# A nanobody against a plasmid stabilization protein

A cysteine sits amid the leucines and glutamates of a helix in a plasmid stabilization protein from Planctomycetia. Our nanobody covers it, along with a neighbouring helix and a short strand. Every structure and binding effect described here is a computational prediction, with nothing measured.

The target sequence: MKPTTLHEDAEAELCQALEYYAGQRPGLDGEFRREFEEALKRIRENPLTYAVEDDDGVRYCPLRRFPYTLVYVDLNDCVWVAAMAHQHRRPRYWAIRRPSV

The starting nanobody: QVQLQESGGGSVQAGGSLRLSCVASGSGISISFADWYRQAPGKQRELVAGILSSGRTSYGDFVKGRFTISRDNAKNTVYLQMDSLKPEDTAVYYCAAWVRMPSGGSTLYWGHGTQVTVSS

This is the structural model for those sequences.
């Protein structure tokens, strides 16, 4: 099973979401974290689960109860997460991001 | 290259304490954020505690103040102090950490797990 990697801006977005939900209600950040891990498990076990929406190989794994989507690419050597995208951000705002070399 | 190693598990009587450690090893790496999970036989893996790079912590509802997650960034180590242990805490405990790489970005690693057994 190949590794899962996060772009540093995706990591920042994830941490910002966790901080936000921790401030809303006790335990809500834990619920968000569990859904994030469940989504990672889905894309790690079968990276092809979600169809490519555009012609650039990018796939979208939405969380169930939170308005966030994991934006990812199935690369030969990893599953690369480009963004932890809130549904109200500009479409494709993450498109400049590139995996680490 | 990068490895996570848990230690500190073992057998203890109810009411006792254990301290788990998770050490990330590798050149030029650091821990971004990390979690402890546990899994008892026949049960789903569940989040025990998490700690962000900011130091903010979160805990599973069942913890009820009995466990404390902490980190030592200089040692690339995450700890779980477990006090007032109960037989239902018996499980394999796993460290999961997002590790920042020298090349940029973070990669998820899992430890092997360490057995915690709490007897009545």
């Amino acid at each position: 099973m190949k590794p899962t990697t996060l772009h540093e801006d995706a990591e920042a977005e994830l941490c910002q979401a966790l901080e936000y939900y921790a401030g809303q209600r006790p335990g809500l950040d834990g619920e968000f974290r569990r859904e994030f891990e469940e989504a990672l498990k889905r894309i790690r076990e079968n990276p092809l689960t979600y169809a490519v929406e555009d012609d650039d190989g990018v796939r979208y794994c939405p969380l169930r109860r939170f308005p966030y989507t994991l934006v990812y690419v199935d690369l030969n050597d990893c599953v690369w997460v480009a963004a932890m995208a809130h549904q109200h951000r500009r479409p494709r705002y993450w498109a400049i991001r590139r995996p680490s070399v | 290259q990068v490895q996570l190693q848990e230690s500190g598990g073992g057998s203890v009587q109810a009411g006792g304490s254990l301290r788990l450690s998770c050490v990330a090893s590798g050149s030029g790496i650091s821990i971004s954020f990390a979690d402890w999970y546990r899994q008892a036989p026949g049960k789903q893996r569940e989040l025990v505690a998490g700690i962000l790079s900011s130091g903010r912590t979160s805990y599973g509802d069942f913890v009820k103040g009995r466990f404390t997650i902490s980190r030592d960034n200089a040692k690339n180590t995450v700890y779980l102090q477990m006090d007032s242990l109960k037989p239902e805490d018996t499980a394999v405990y796993y460290c999961a950490a997002w590790v920042r790489m020298p090349s940029g970005g973070s990669t998820l690693y899992w430890g092997h797990g360490t057995q915690v057994t709490v007897s009545s």

Numbering runs sequentially along each chain, without an antibody scheme. Each mutant is built on, and compared with, the best design so far, called the parent sequence.

## The helical face and the CDR3 loop

Would you expect Leu52Tyr with Trp98Val to destabilise the complex? Yes, it is likely much less stable. In the parent sequence, CDR2's Leu52 rests on target Leu18 and Glu19, while CDR3's Trp98 spans target Thr4, Thr5, Leu6, Phe36 and Leu40. The mutant has no reliable docking. Valine probably cannot fill the tryptophan's space, though tyrosine's bulk may also matter.

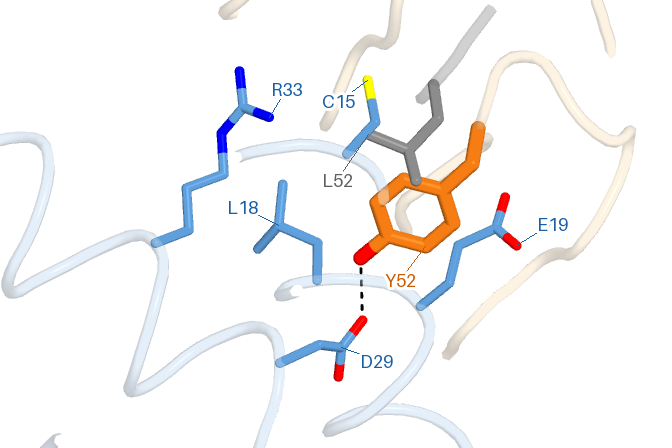
Leu52Tyr near target Leu18 and Glu19, with the old side chain gray, the new one orange and target residues blue. Each close-up shows one of several predicted models, with close polar atoms joined by dashes; the text follows the consensus of the predictions, so the two can differ.

Do Arg56Ala and Ser106Leu weaken or strengthen the grip? They weaken it greatly in the prediction, leaving the binder's position uncertain. CDR2's Arg56 lies against target Ala22 and forms a salt bridge with Glu19. CDR3's Ser106 hydrogen-bonds to target Glu11 and pairs backbones with Leu6. Neither replacement side chain can hydrogen-bond to a glutamate.

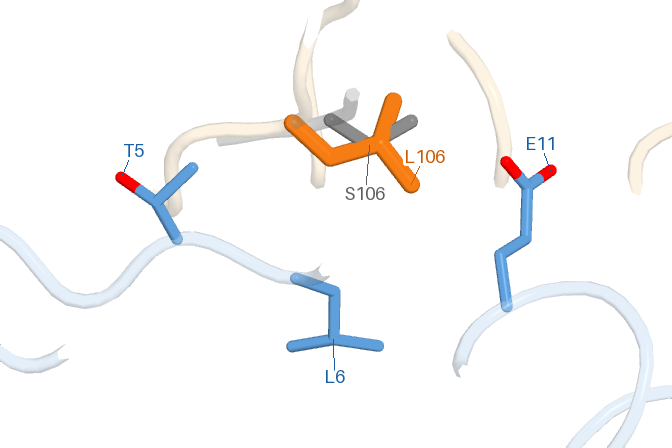
Ser106Leu beside target Thr5, Leu6 and Glu11.

Does the mutant with Leu52Arg and Ser103Ala outperform the parent sequence? No, it is predicted to bind far worse, and no dependable pose emerges. Arginine might suit target Glu19, but it also brings charge beside greasy Leu18. Binder Ser103 reaches target Ser100 by a backbone hydrogen bond, which alanine could in principle keep.

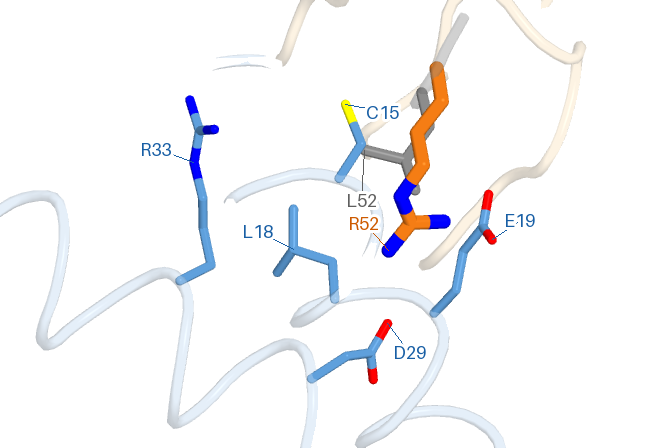
Leu52Arg near target Leu18, Glu19 and Arg33.

We want a binder at least as good as the parent sequence, so does Gly104Asn with Gly105Ala clear that bar? No, its predicted binding falls short. CDR3 position 104 trades a backbone hydrogen bond with target Ser100 for a hydrogen bond to Glu8, while 105 still only grazes the target. Binder Phe33 loses target Leu6 and Trp98 loses Thr5, perhaps because replacing flexible glycines shifts the loop.

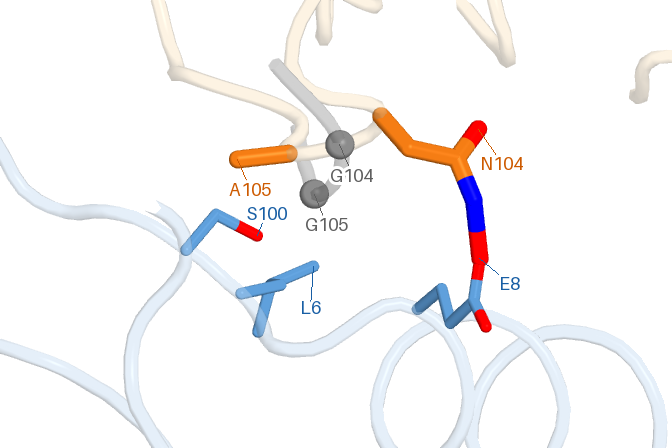
Gly104Asn and Gly105Ala near target Leu6, Glu8 and Ser100.

Should Gly50Ser with Leu52Asn destabilise the complex? Yes, stability likely drops, and the docking becomes unclear. CDR2's Gly50 only brushes target Arg33, so serine has little contact to lose but might crowd it. Asparagine is about leucine's size, yet makes a poor nonpolar partner for target Leu18.

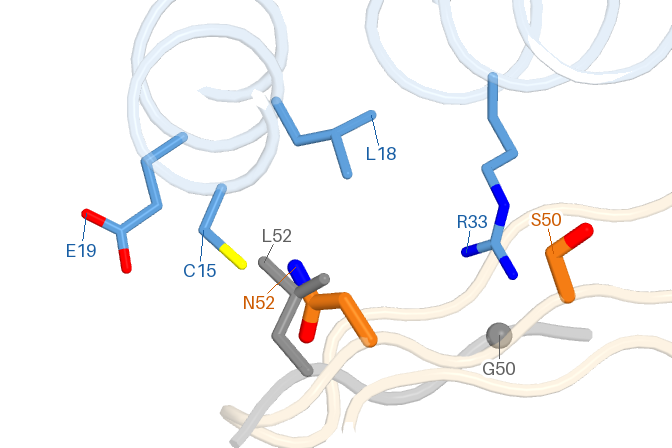
Gly50Ser and Leu52Asn near target Leu18, Glu19 and Arg33.

## Around the target's Cys15 and Glu11

What do Phe33Arg and Ser54Ile do to the grip? They are expected to weaken it sharply, with no convincing pose. CDR1's Phe33 covers target Leu6, Leu14 and Cys15, an awkward place for a charge. CDR2's Ser54 hydrogen-bonds to target Glu19, which isoleucine's side chain cannot do. Either mismatch could be responsible.

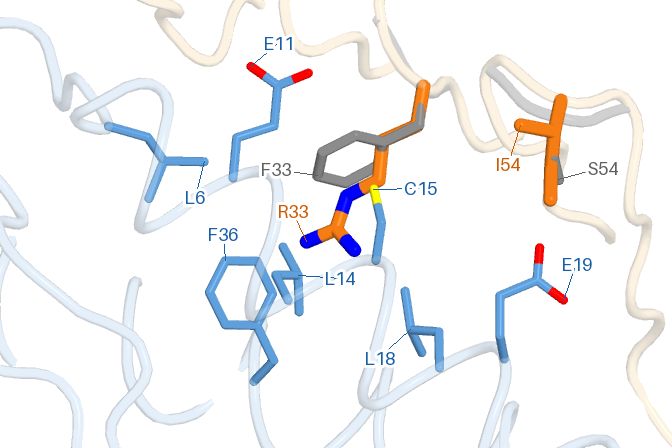
Phe33Arg and Ser54Ile, overlaid on the parent's pose, near target Leu14, Cys15 and Glu19.

Is it fair to say that Arg100Ser with Gly105Arg beats the parent sequence? No, modelled binding is far poorer and the placement unresolved. CDR3 gives up Arg100's salt bridge with target Glu11. An arginine at 105, where glycine hardly meets the target, preserves the net charge but apparently cannot stand in for it.

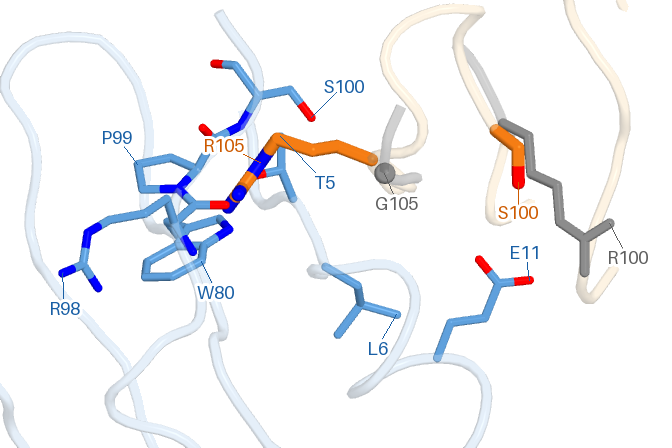
Arg100Ser and Gly105Arg, overlaid on the parent's pose, near target Leu6, Glu11 and Ser100.

Does Gly50Lys with Ser106Ala at least match the parent sequence? No, it falls short in the prediction and cannot be placed with confidence. Binder position 106 loses the hydroxyl that presumably bonds to target Glu11, while lysine puts a positive charge near target Arg33.

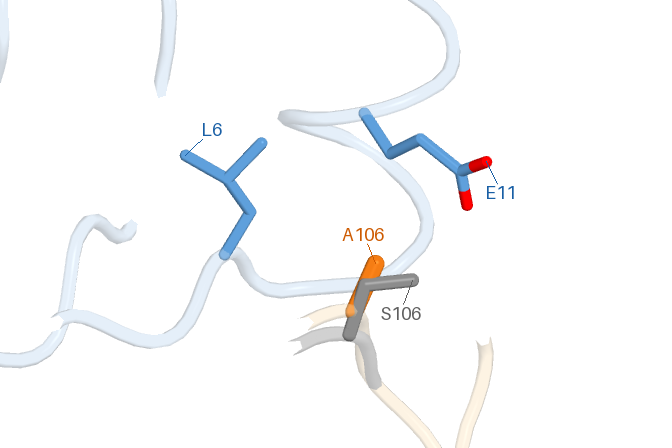
Ser106Ala beside target Leu6 and Glu11.

Would you expect Ser32Ala with Leu52Ile to destabilise the complex? No, the complex is likely stabilised. CDR1 position 32 exchanges a hydrogen bond to target Glu11 for packing against it. Binder Ile52 keeps target Glu19 but loses Leu18, and Phe33 loses Leu6. These contacts do not explain the gain. Both changes enter the parent sequence.

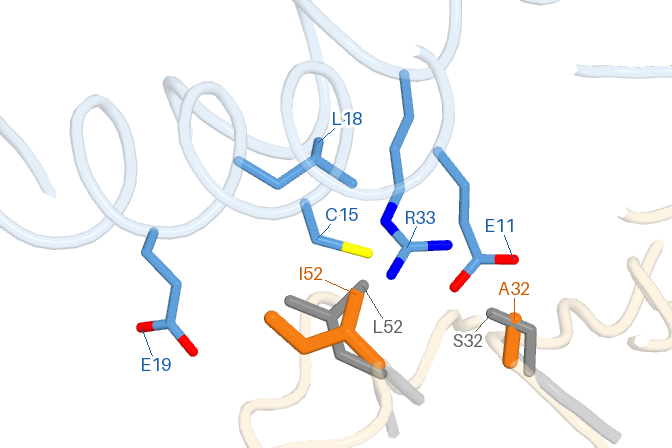
Ser32Ala and Leu52Ile near target Glu11, Leu18 and Glu19.

Do Phe33Leu and Ser54Thr loosen or tighten the grip? They tighten it greatly, by prediction. Binder Phe33 now touches target Glu11, Leu14 and Cys15, and leucine keeps the last two. Binder Thr54 retains serine's hydrogen bond to target Glu19. Both preserve the local chemistry and may simply fit better, though their contributions cannot be separated. Both are carried forward.

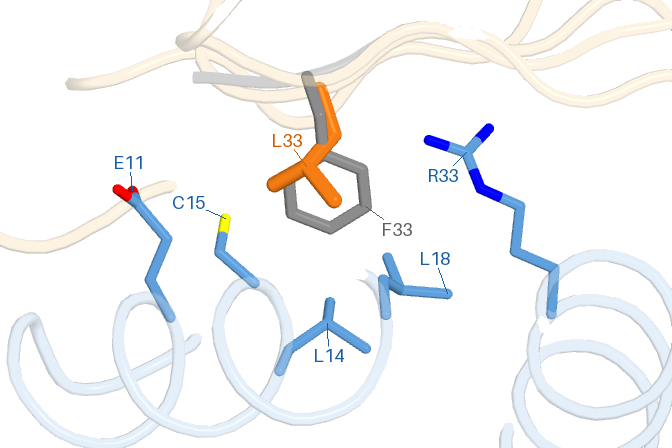
Phe33Leu beside target Glu11, Leu14 and Cys15.

Does the mutant carrying Gly50Ser and Arg100Asn outdo this parent sequence? No, it is computed to bind far worse, without a trustworthy pose. Binder Arg100 both leans on target Glu11 and pairs with its charge, while asparagine is shorter and neutral. Serine near target Arg33 has also accompanied an earlier setback, so either change may contribute.

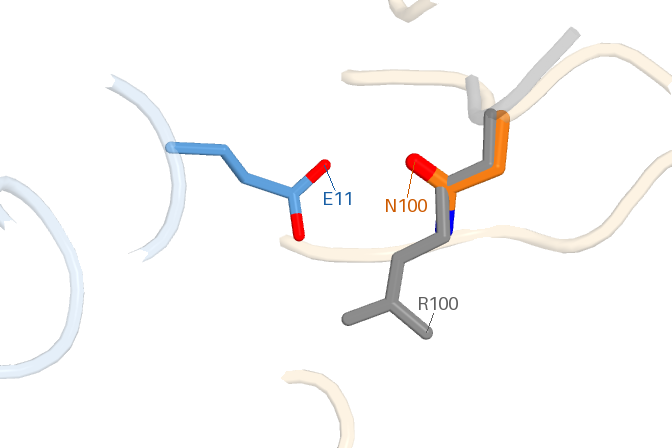
Arg100Asn, overlaid on the parent's pose, near target Glu11.

## The target's Arg33 and its surroundings

Does Asp35Lys with Leu108Gly meet the standard of the parent sequence? No, predicted binding falls far below it and the docking is uncertain. CDR1's Asp35 forms a salt bridge with target Arg33, which lysine would repel. CDR3's Leu108 pairs backbones with target Thr4, and glycine may make that stretch too floppy.

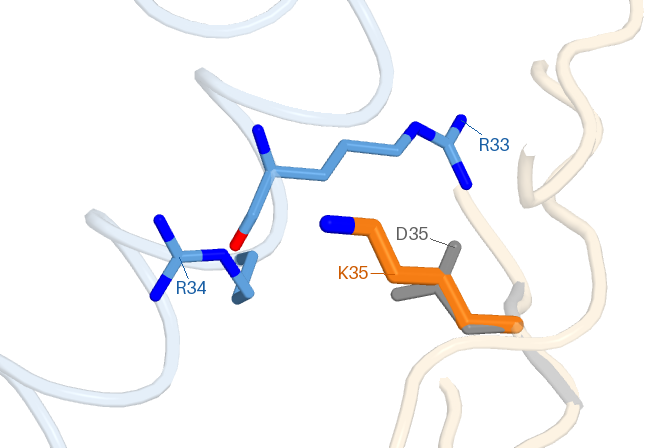
Asp35Lys, overlaid on the parent's pose, near target Arg33 and Arg34.

Should Asp35Tyr with Ser53Thr destabilise the complex? No, it likely becomes more stable. Binder Tyr35 gives up the salt bridge but still lies against target Arg33, and aromatic rings often suit arginine's flat, charged tip. CDR2 position 53, previously without steady contact, now skims target Glu11 and Cys15.

Binder Leu33, Ile52 and Thr54 also gain packing on target Glu11, Leu18 and Glu19, respectively, suggesting a snugger fit. Both changes join the parent sequence.

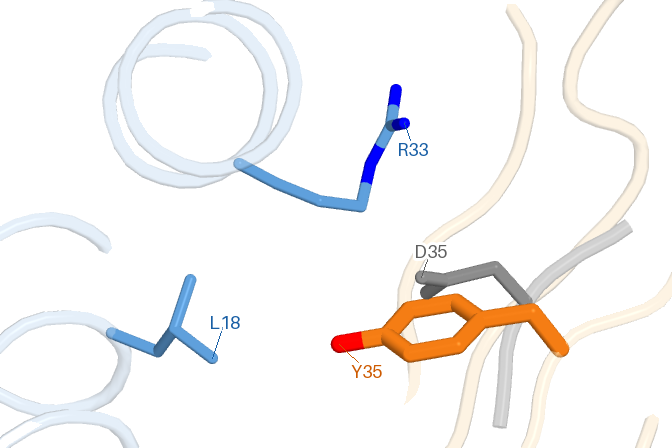
Asp35Tyr near target Leu18 and Arg33.

## The strand edge and the helix beside it

Is the grip weaker or stronger with Ile52Val and Ser106Lys? Far weaker, the prediction says, with no clear pose. Valine shortens the binder's reach toward target Leu18 and Glu19. Lysine could attract target Glu11, but may be too long for a spot where serine bonds to it while pairing backbones with Leu6.

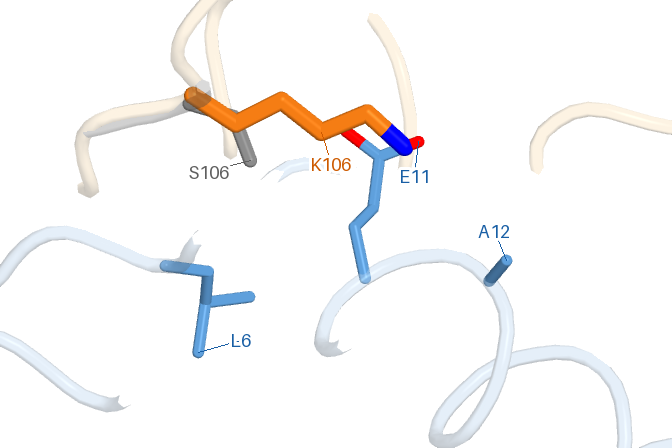
Ser106Lys, overlaid on the parent's pose, near target Leu6, Glu11 and Ala12.

Does Ile52Leu with Thr107Ile outperform the parent sequence? No, it is expected to underperform. Binder position 52 still touches target Leu18 and Glu19, and CDR3 position 107 still touches Thr5. However, binder Trp98 loses its packing on target Thr4, and Leu108 its backbone bond there. The strand pairing seems to fray, though neither change is isolated as the cause.

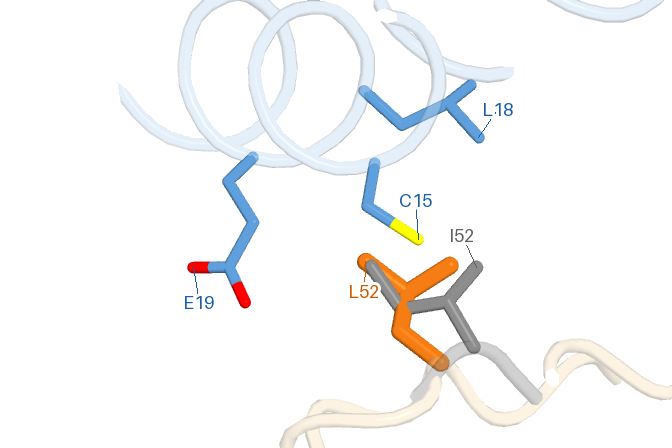
Ile52Leu beside target Cys15, Leu18 and Glu19.

Is Thr54Ile with Thr107Asn at least as good as the parent sequence? No, its modelled binding falls far short, and its position is in doubt. Isoleucine removes the binder's hydroxyl at target Glu19. Asparagine replaces a threonine resting on target Thr5, and is generally less suited to a strand.

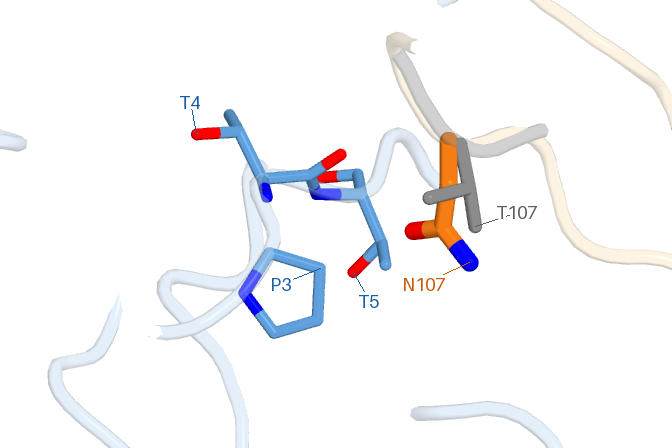
Thr107Asn, overlaid on the parent's pose, near target Pro3, Thr4 and Thr5.

Would you expect Leu33Lys with Tyr35Thr to destabilise the complex? Yes, likely by a wide margin, and no reliable docking remains. Binder Lys33 might reach target Glu11, but would carry charge onto Leu14 and Cys15. Threonine also removes the ring that lies against target Arg33.

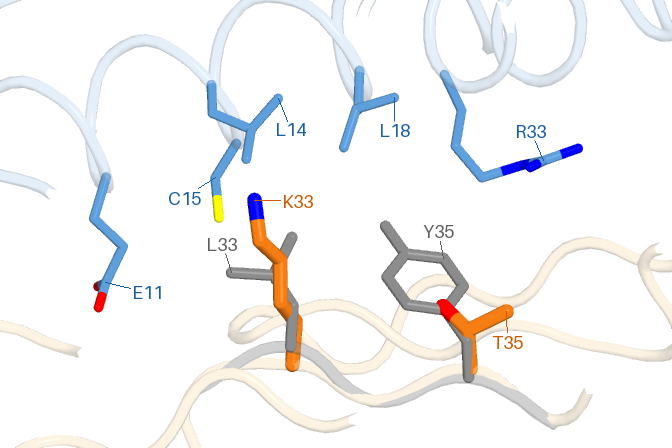
Leu33Lys and Tyr35Thr, overlaid on the parent's pose, near target Leu14, Cys15 and Arg33.

## What this target wants

The best design combines Ser32Ala, Phe33Leu, Asp35Tyr, Leu52Ile, Ser53Thr and Ser54Thr. It has a confidently modelled interface and is predicted to bind far better than the start.

Its sequence: QVQLQESGGGSVQAGGSLRLSCVASGSGISIALAYWYRQAPGKQRELVAGIITTGRTSYGDFVKGRFTISRDNAKNTVYLQMDSLKPEDTAVYYCAAWVRMPSGGSTLYWGHGTQVTVSS

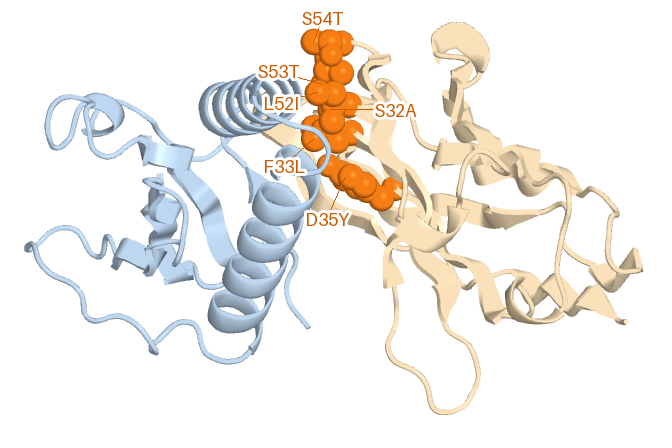
The final complex, target pale blue and binder pale orange, with side chains that differ from the start as orange spheres.

Because the changes came in pairs, individual preferences are inferences. Along the helix, the predictions favor compact nonpolar binder residues: Ala32 against target Glu11, Leu33 over Leu14 and Cys15, and Ile52 on Leu18. They favor a hydroxyl and a positive charge for each of two glutamates, with binder Ser106 and Arg100 at target Glu11, and Thr54 and Arg56 at Glu19.

At target Arg33 they favor an aromatic Tyr35 on the binder, with position 50 left as glycine. Along the target's strand, they favor keeping the binder's large Trp98, its Thr107 and the backbone pairing through 106 and 108.

They argue against charge at binder 33 or 52, lysine facing target Arg33, stripping the hydroxyl from binder 54 or 106, and replacing the CDR3 glycines at 104 and 105.